# Swapping residues in a minibinder for a HicB-like antitoxin

The target is a protein containing a HicB-like antitoxin domain, from Desulfovibrionaceae.

Target sequence: MKRPYPAILHTDDGTSYGVTIPDLPGCFTSGDTLDQALAAVQEAVEACLFDAGEAPQASPATDVLGMAEAEGGLLAFVEVDLSFLDQNLG

Starting binder, 92 residues: SPLLSIFFFPVPPEDGVFYIKAFVRLYREAREREFESLEERFRFFWEGMREPVPEGYRRPSEEDLEEAAEIMRELGLDEEFIRREVREARRR

The site spans the target's strands around L9, Y17 and L74–E79, and its helices at L34–L38 and A61–L65. The binder's N-terminal loop pairs with the L74–E79 strand, its second helix lies over L9, Y17 and L74, and its fourth helix approaches T62 and L65.

All structures and outcomes here are computed predictions, and nothing has been measured in the laboratory. Each step modifies the best design so far and is compared with it.

## Step 1: F42→L and L77→I

With F42→L and L77→I, predicted binding is far weaker. Binder F42, in the second helix, covered target L9, H10, T11, Y17, L34 and L74, while loop residue L77 met target A61. The variant cannot be placed reliably. Leucine may underfill the ring's space, though either swap could be responsible.

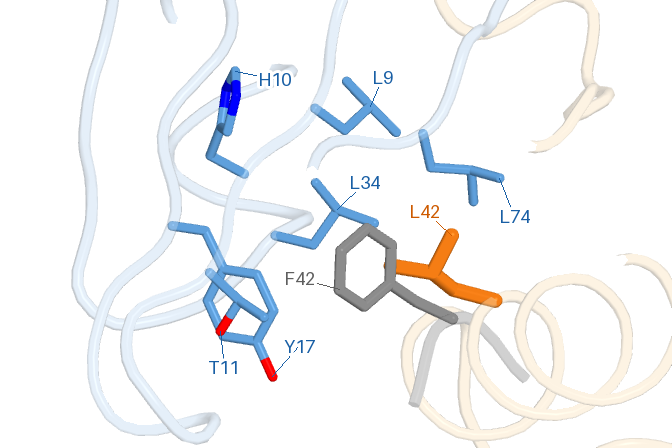
F42→L beside target L9, Y17 and L74, with the old side chain gray, the new one orange and target residues blue. Only one of the repeated predictions is pictured each time, with dashes for its possible hydrogen bonds; a bond that most other predictions lack is treated as absent in the text.

## Step 2: F9→L and L77→K

The pair F9→L and L77→K scores far below the starting design. Binder F9 rested against target L65 and L75, hydrogen-bonding backbone to backbone with L75. No dependable complex emerges. Shrinking that side chain and placing a charge near target A61 are both plausible costs.

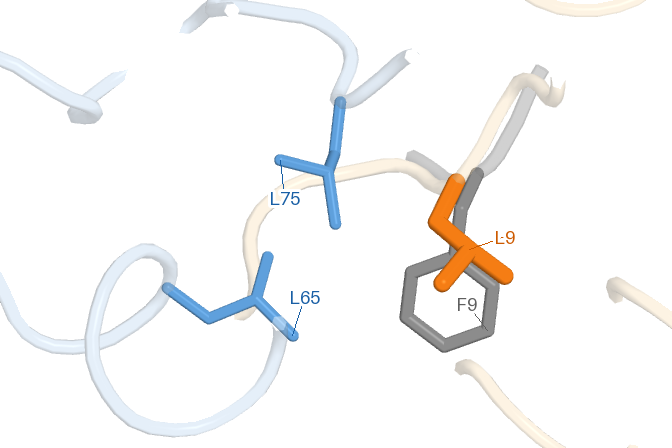
F9→L with target L65 and L75.

## Step 3: E39→R, F81→W and R84→H

Together, E39→R, F81→W and R84→H are computed to be unfavorable. Binder E39 lay against target Y17, T33 and L34 and hydrogen-bonded to the L34 backbone, whereas arginine only grazes Y17. In the binder's fourth helix, W81 keeps target T62 and L65, and H84 loses a faint T62 contact. The missing glutamate bond is a possible cause.

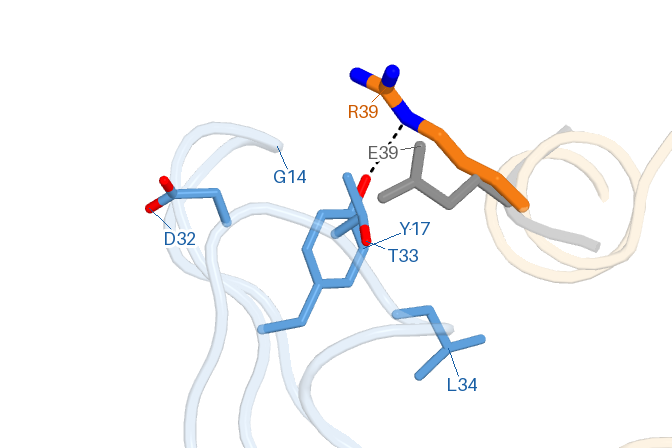
E39→R near target Y17, T33 and L34.

## Step 4: E14→K and M49→Y

Making E14→K and M49→Y is predicted to stabilize the complex, and both swaps are carried forward. Binder M49 had no lasting hold on the target, but tyrosine reaches from the second helix to target L74, as binder F45 loses its grip there. Binder position 14 merely brushes target E71 before and after. The added ring may help, as may replacing a negative charge near E71 with a positive one.

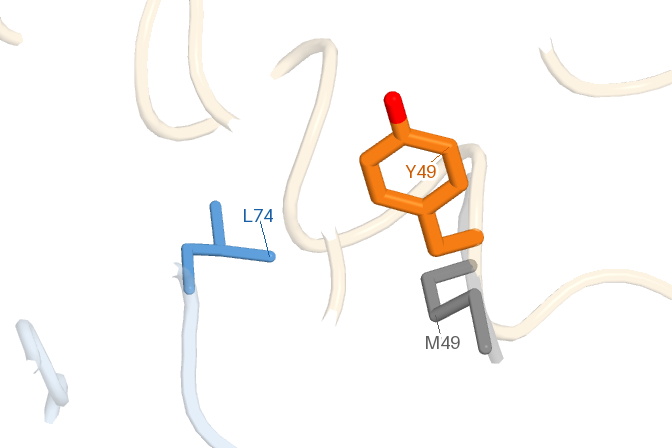
M49→Y with target L74.

## Step 5: L3→V, R43→F and R50→W

After L3→V, R43→F and R50→W, the design is much less likely to bind, by the model. Binder V3 retains target L38, and F43 adds target G14 to its Y17 contact. Binder W50 leans on target G72 but loses arginine's hydrogen bond to that backbone. That loss may matter, but the three swaps cannot be separated.

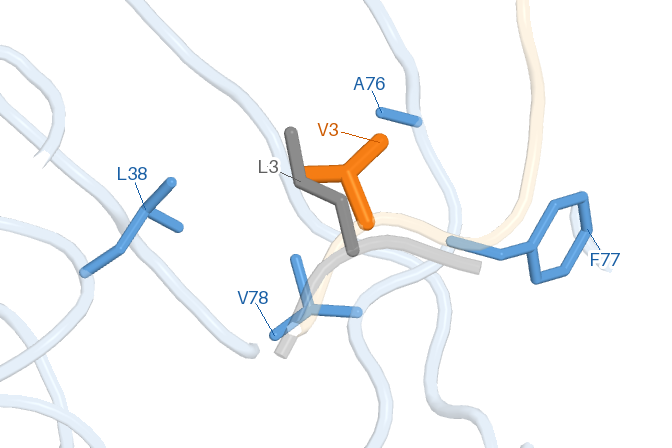
L3→V near target L38 and A76–V78.

## Step 6: L3→D

On its own, L3→D makes predicted binding weaker. Binder L3 sat against target L38, and aspartate gives up that contact. Its neighbors loosen too: binder P2 loses target L38 and its backbone bond to E79, and binder L4 loses target P4. A charge seems poorly suited to holding this loop against a nonpolar surface.

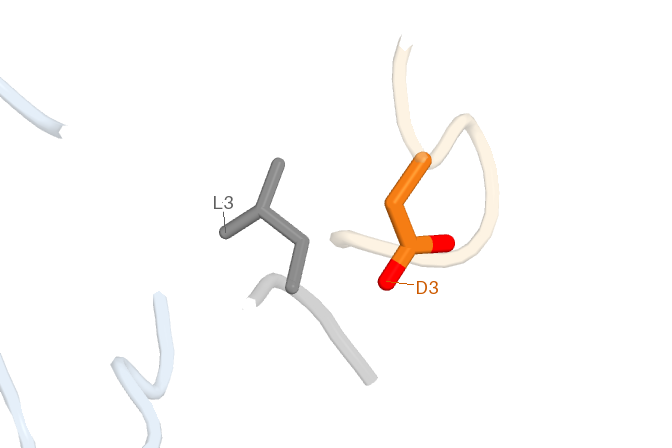
L3→D, with the old binder laid onto the new pose and no target residue close enough to draw.

## Step 7: V17→A, L26→I and R59→N

The combination V17→A, L26→I and R59→N scores about level with the best design so far and is not kept. None of these binder positions holds the target, before or after. Elsewhere, binder L4 gains target V78, while S5 meets target A76 and hydrogen-bonds to the F77 backbone. Extra contacts need not improve a prediction.

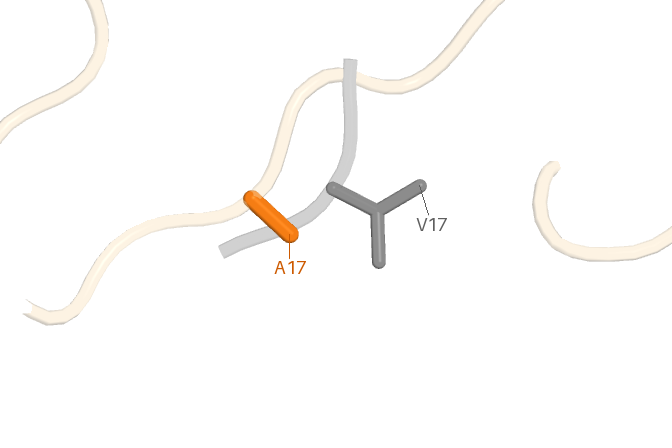
V17→A, with no target residue near enough to show.

## Step 8: F9→S, F42→K and W46→I

F9→S, F42→K and W46→I are predicted to destabilize the complex greatly. The binder adopts a different pose: its S9 meets target F77 instead of L65 and L75, K42 only skims target E71, and I46 abandons tryptophan's patch around target H10, T11 and L74. Removing three aromatic rings probably strips away much of the surface that positions the binder.

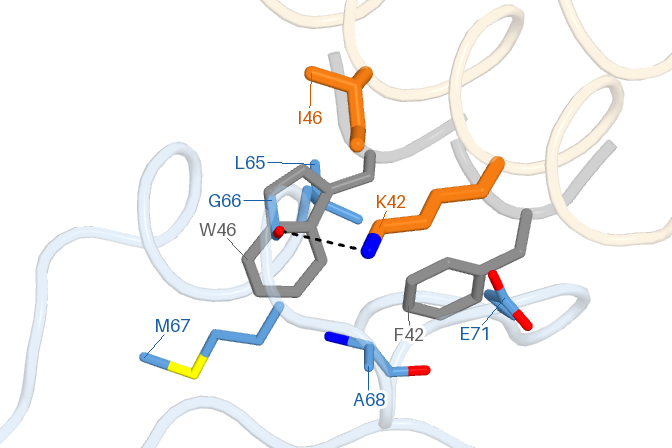
F42→K and W46→I, with the old binder laid onto the new pose, near target L65–A68 and E71.

## Step 9: S1→Y

The single swap S1→Y scores below the best design so far. The binder's terminal serine scarcely reached target L38, while tyrosine lies against target D35 and hydrogen-bonds to it. These contacts do not explain the decline.

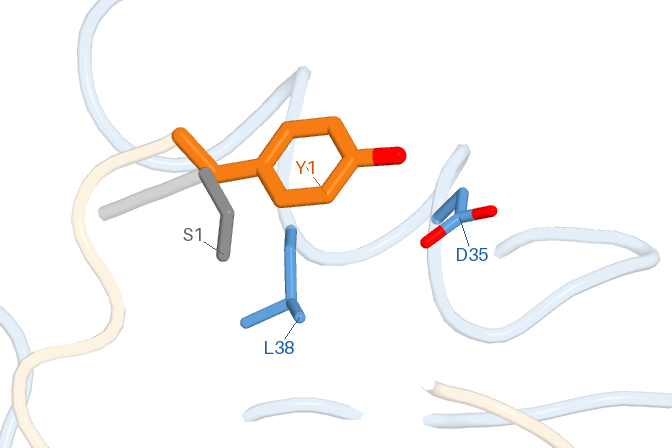
S1→Y with target D35 and L38.

## Step 10: F42→E and R43→K

For F42→E with R43→K, predicted binding is much weaker. Binder F42 occupied the patch around target L9, L34 and L74, with R43 alongside target Y17. The model now finds no trustworthy arrangement. Burying glutamate among leucines is probably costlier than the conservative lysine swap, although neither is tested alone.

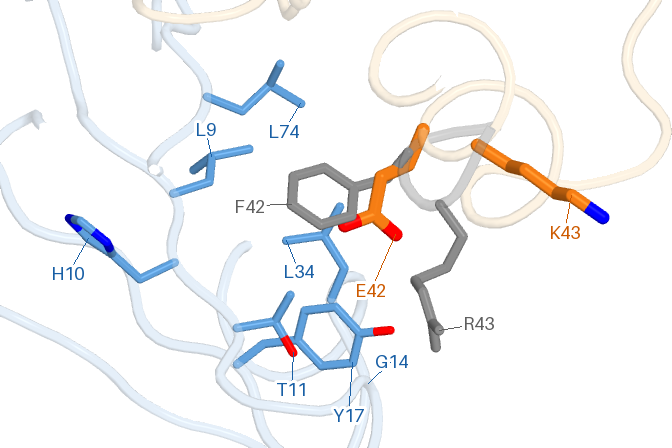
F42→E and R43→K near target L9, Y17, L34 and L74.

## Step 11: V11→I and F42→Y

V11→I with F42→Y is computed to be strongly unfavorable. Binder I11 adds target L74 and L75 to valine's contacts, and Y42 stays in its pocket, hydrogen-bonding to the target L9 backbone. However, binder W46 loses target H10 and T11, and binder E39 loses a hydrogen bond to target Y17 and sits near the like-charged D35. The added bulk may displace the second helix.

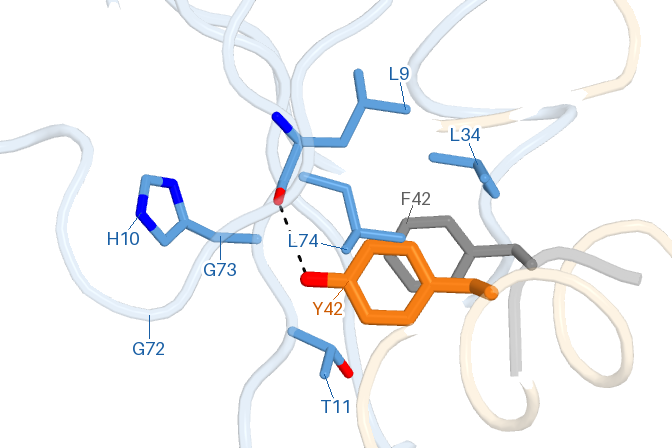
F42→Y among target L9, H10, T11, L34 and L74.

## Step 12: V17→A, L26→I and E51→R

With V17→A, L26→I and E51→R, predicted binding is stronger, and all three are kept. None engages the target directly. Binder L4 and S5 gain the same contacts as in step 7, so those do not explain the improvement. The two steps differ only in having E51→R or R59→N: the former may help, or the latter may have masked a benefit.

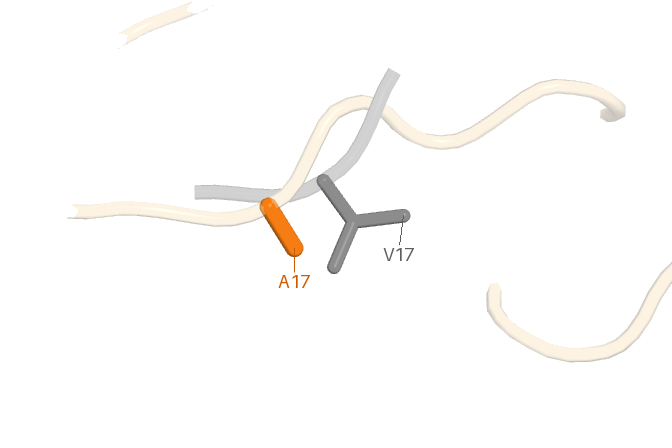
V17→A, with no target residue within drawing range.

## Step 13: F23→V

F23→V makes the design more likely to bind, by the model, and is carried forward. This position in the binder's first helix has no stable target contact with either residue. Elsewhere, binder L77 gains target A61 and L65, and binder D78 trades a hydrogen bond with target A61 for one with T62. A smaller side chain may let the binder settle differently against that target helix.

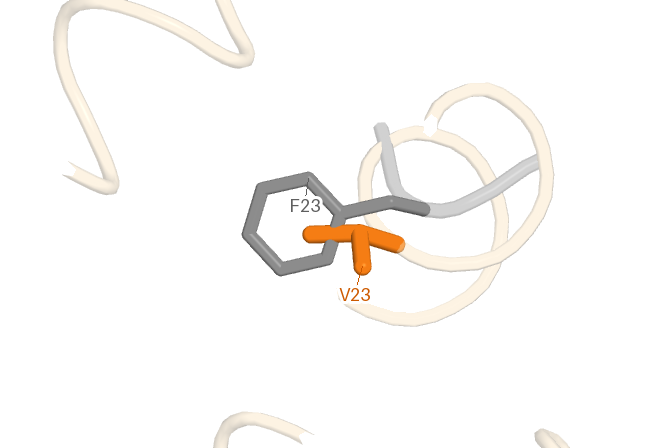
F23→V, with no target residue close enough to appear.

## Step 14: D78→Y and F81→I

Combining D78→Y and F81→I is predicted to destabilize the complex severely. Binder D78 touched target T62 and bonded to it through its own backbone, and tyrosine does neither. Binder I81 only grazes target T62 and L65, and binder L77 loses target A61 and L65. This whole corner appears to loosen.

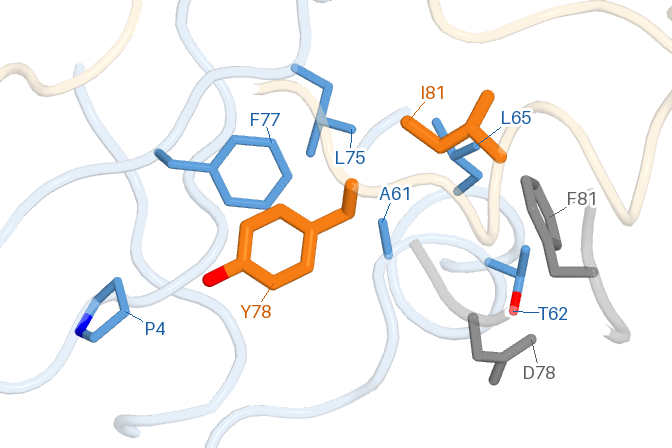
F81→I and D78→Y, with the old binder laid onto the new pose, near target A61, T62 and L65.

## Step 15: F81→M

F81→M leaves predicted binding essentially unchanged and is not adopted. Binder M81 keeps target T62 but loses L65. A ring therefore seems dispensable here, perhaps because flexible, nonpolar methionine covers enough of the same surface.

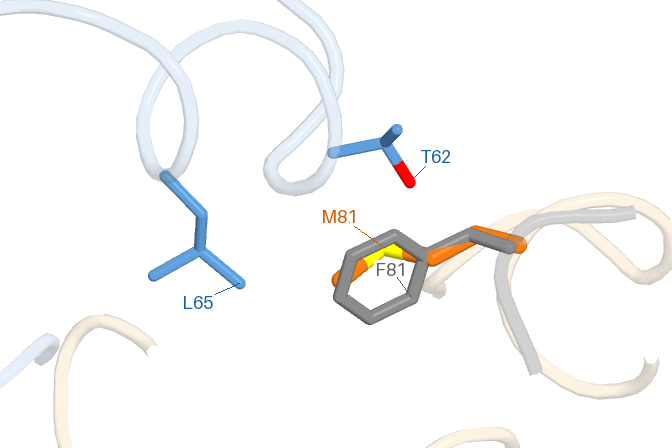
F81→M with target T62 and L65.

## Step 16: F42→Y and F45→Y

The design carrying F42→Y and F45→Y scores far below the best design so far. Binder Y42 again bonds to the target L9 backbone, and Y45, like F45, hardly reaches target L74. Binder V11 loses side-chain contact with target L65 and G73, and R43 leaves target Y17. Both designs with Y42 fare poorly, suggesting that its hydroxyl is hard to accommodate, though each includes another swap.

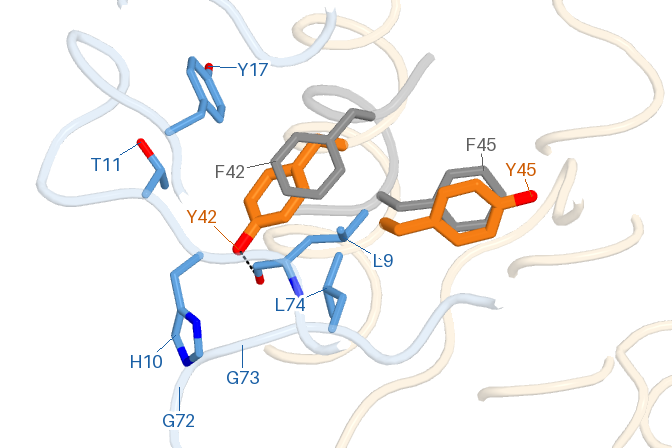
F42→Y and F45→Y near target L9, Y17 and L74.

## Step 17: P12→A

P12→A alone is computed to be highly unfavorable. Binder P12 nestled against target L65, a contact alanine does not maintain. Binder L77 also loses L65, and D78 its bond to target T62. Proline probably supplies both a nonpolar surface and stiffness for the loop.

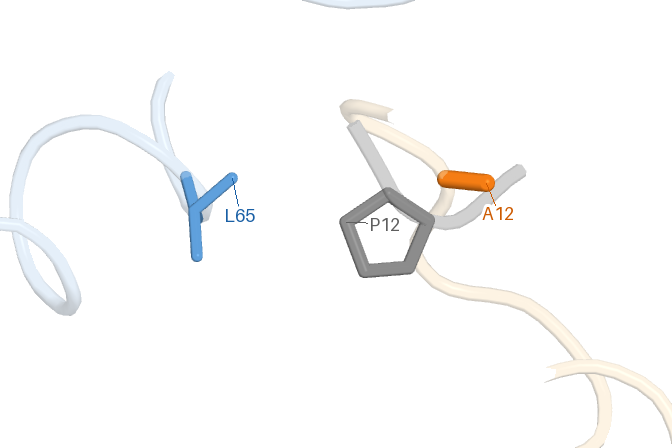
P12→A with target L65.

## Step 18: L3→Y and L38→V

With L3→Y and L38→V, the binder is far less likely to bind, by the model. Its Y3 leaves target L38 and takes over P2's backbone bond to target E79, while binder L4 loses its bond to target F77. Binder L38, in the second helix, touched target L34 and D35, but the shorter valine just brushes L34. Disturbed strand pairing and thinner packing may both contribute.

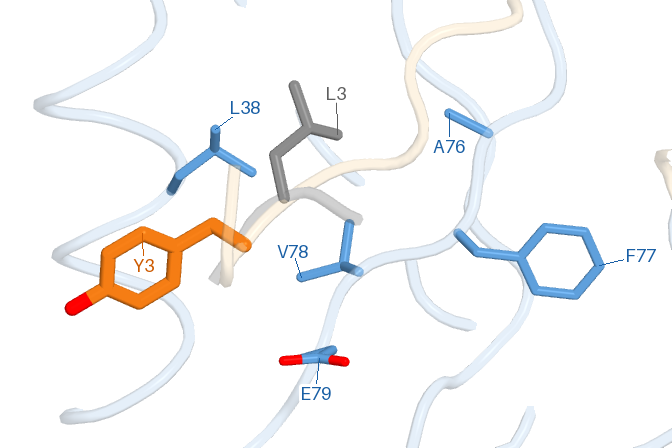
L3→Y near target L38 and A76–E79.

## What the predictions favor

The best design overall comes from step 13 and scores far above the start. It carries E14→K, V17→A, F23→V, L26→I, M49→Y and E51→R.

Final binder sequence: SPLLSIFFFPVPPKDGAFYIKAVVRIYREAREREFESLEERFRFFWEGYRRPVPEGYRRPSEEDLEEAAEIMRELGLDEEFIRREVREARRR

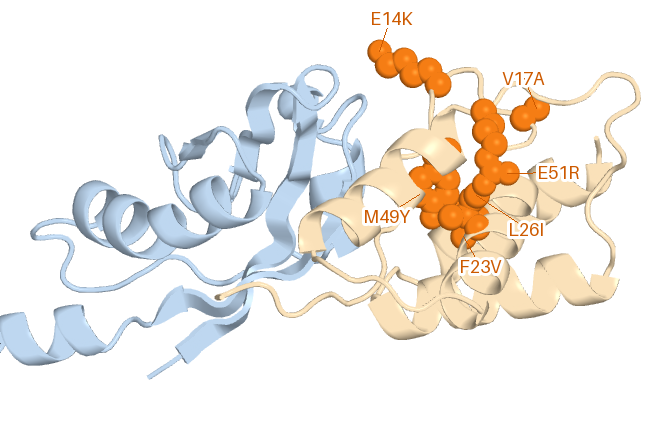
The final complex, with the target pale blue, the binder pale orange and side chains that differ from the start as orange spheres.

The predictions favor an N-terminal loop whose backbone pairs with target G73, L75, F77 and E79. Along it, nonpolar binder residues cover the target: L3 on L38, L4 on P4 and F77, and F9, V11 and P12 on L65. Single swaps most directly support leucine at position 3 and proline at 12.

In the binder's second helix, the preferred arrangement is phenylalanine at 42, among target L9, Y17, L34 and L74, with W46 and Y49 also on L74 and R50 bonded to the G72 backbone. Every design replacing F42 scores far lower, although each includes other swaps. Against target A61, T62 and L65, the model favors binder L77, D78 and a nonpolar residue at 81, either phenylalanine or methionine.

The predictions argue against charges on the nonpolar patches, removing the central aromatic rings, and adding bulk merely to gain a hydrogen bond. They also favor looking beyond the interface, where the smaller V23 improves the modelled complex without a direct hold on the target.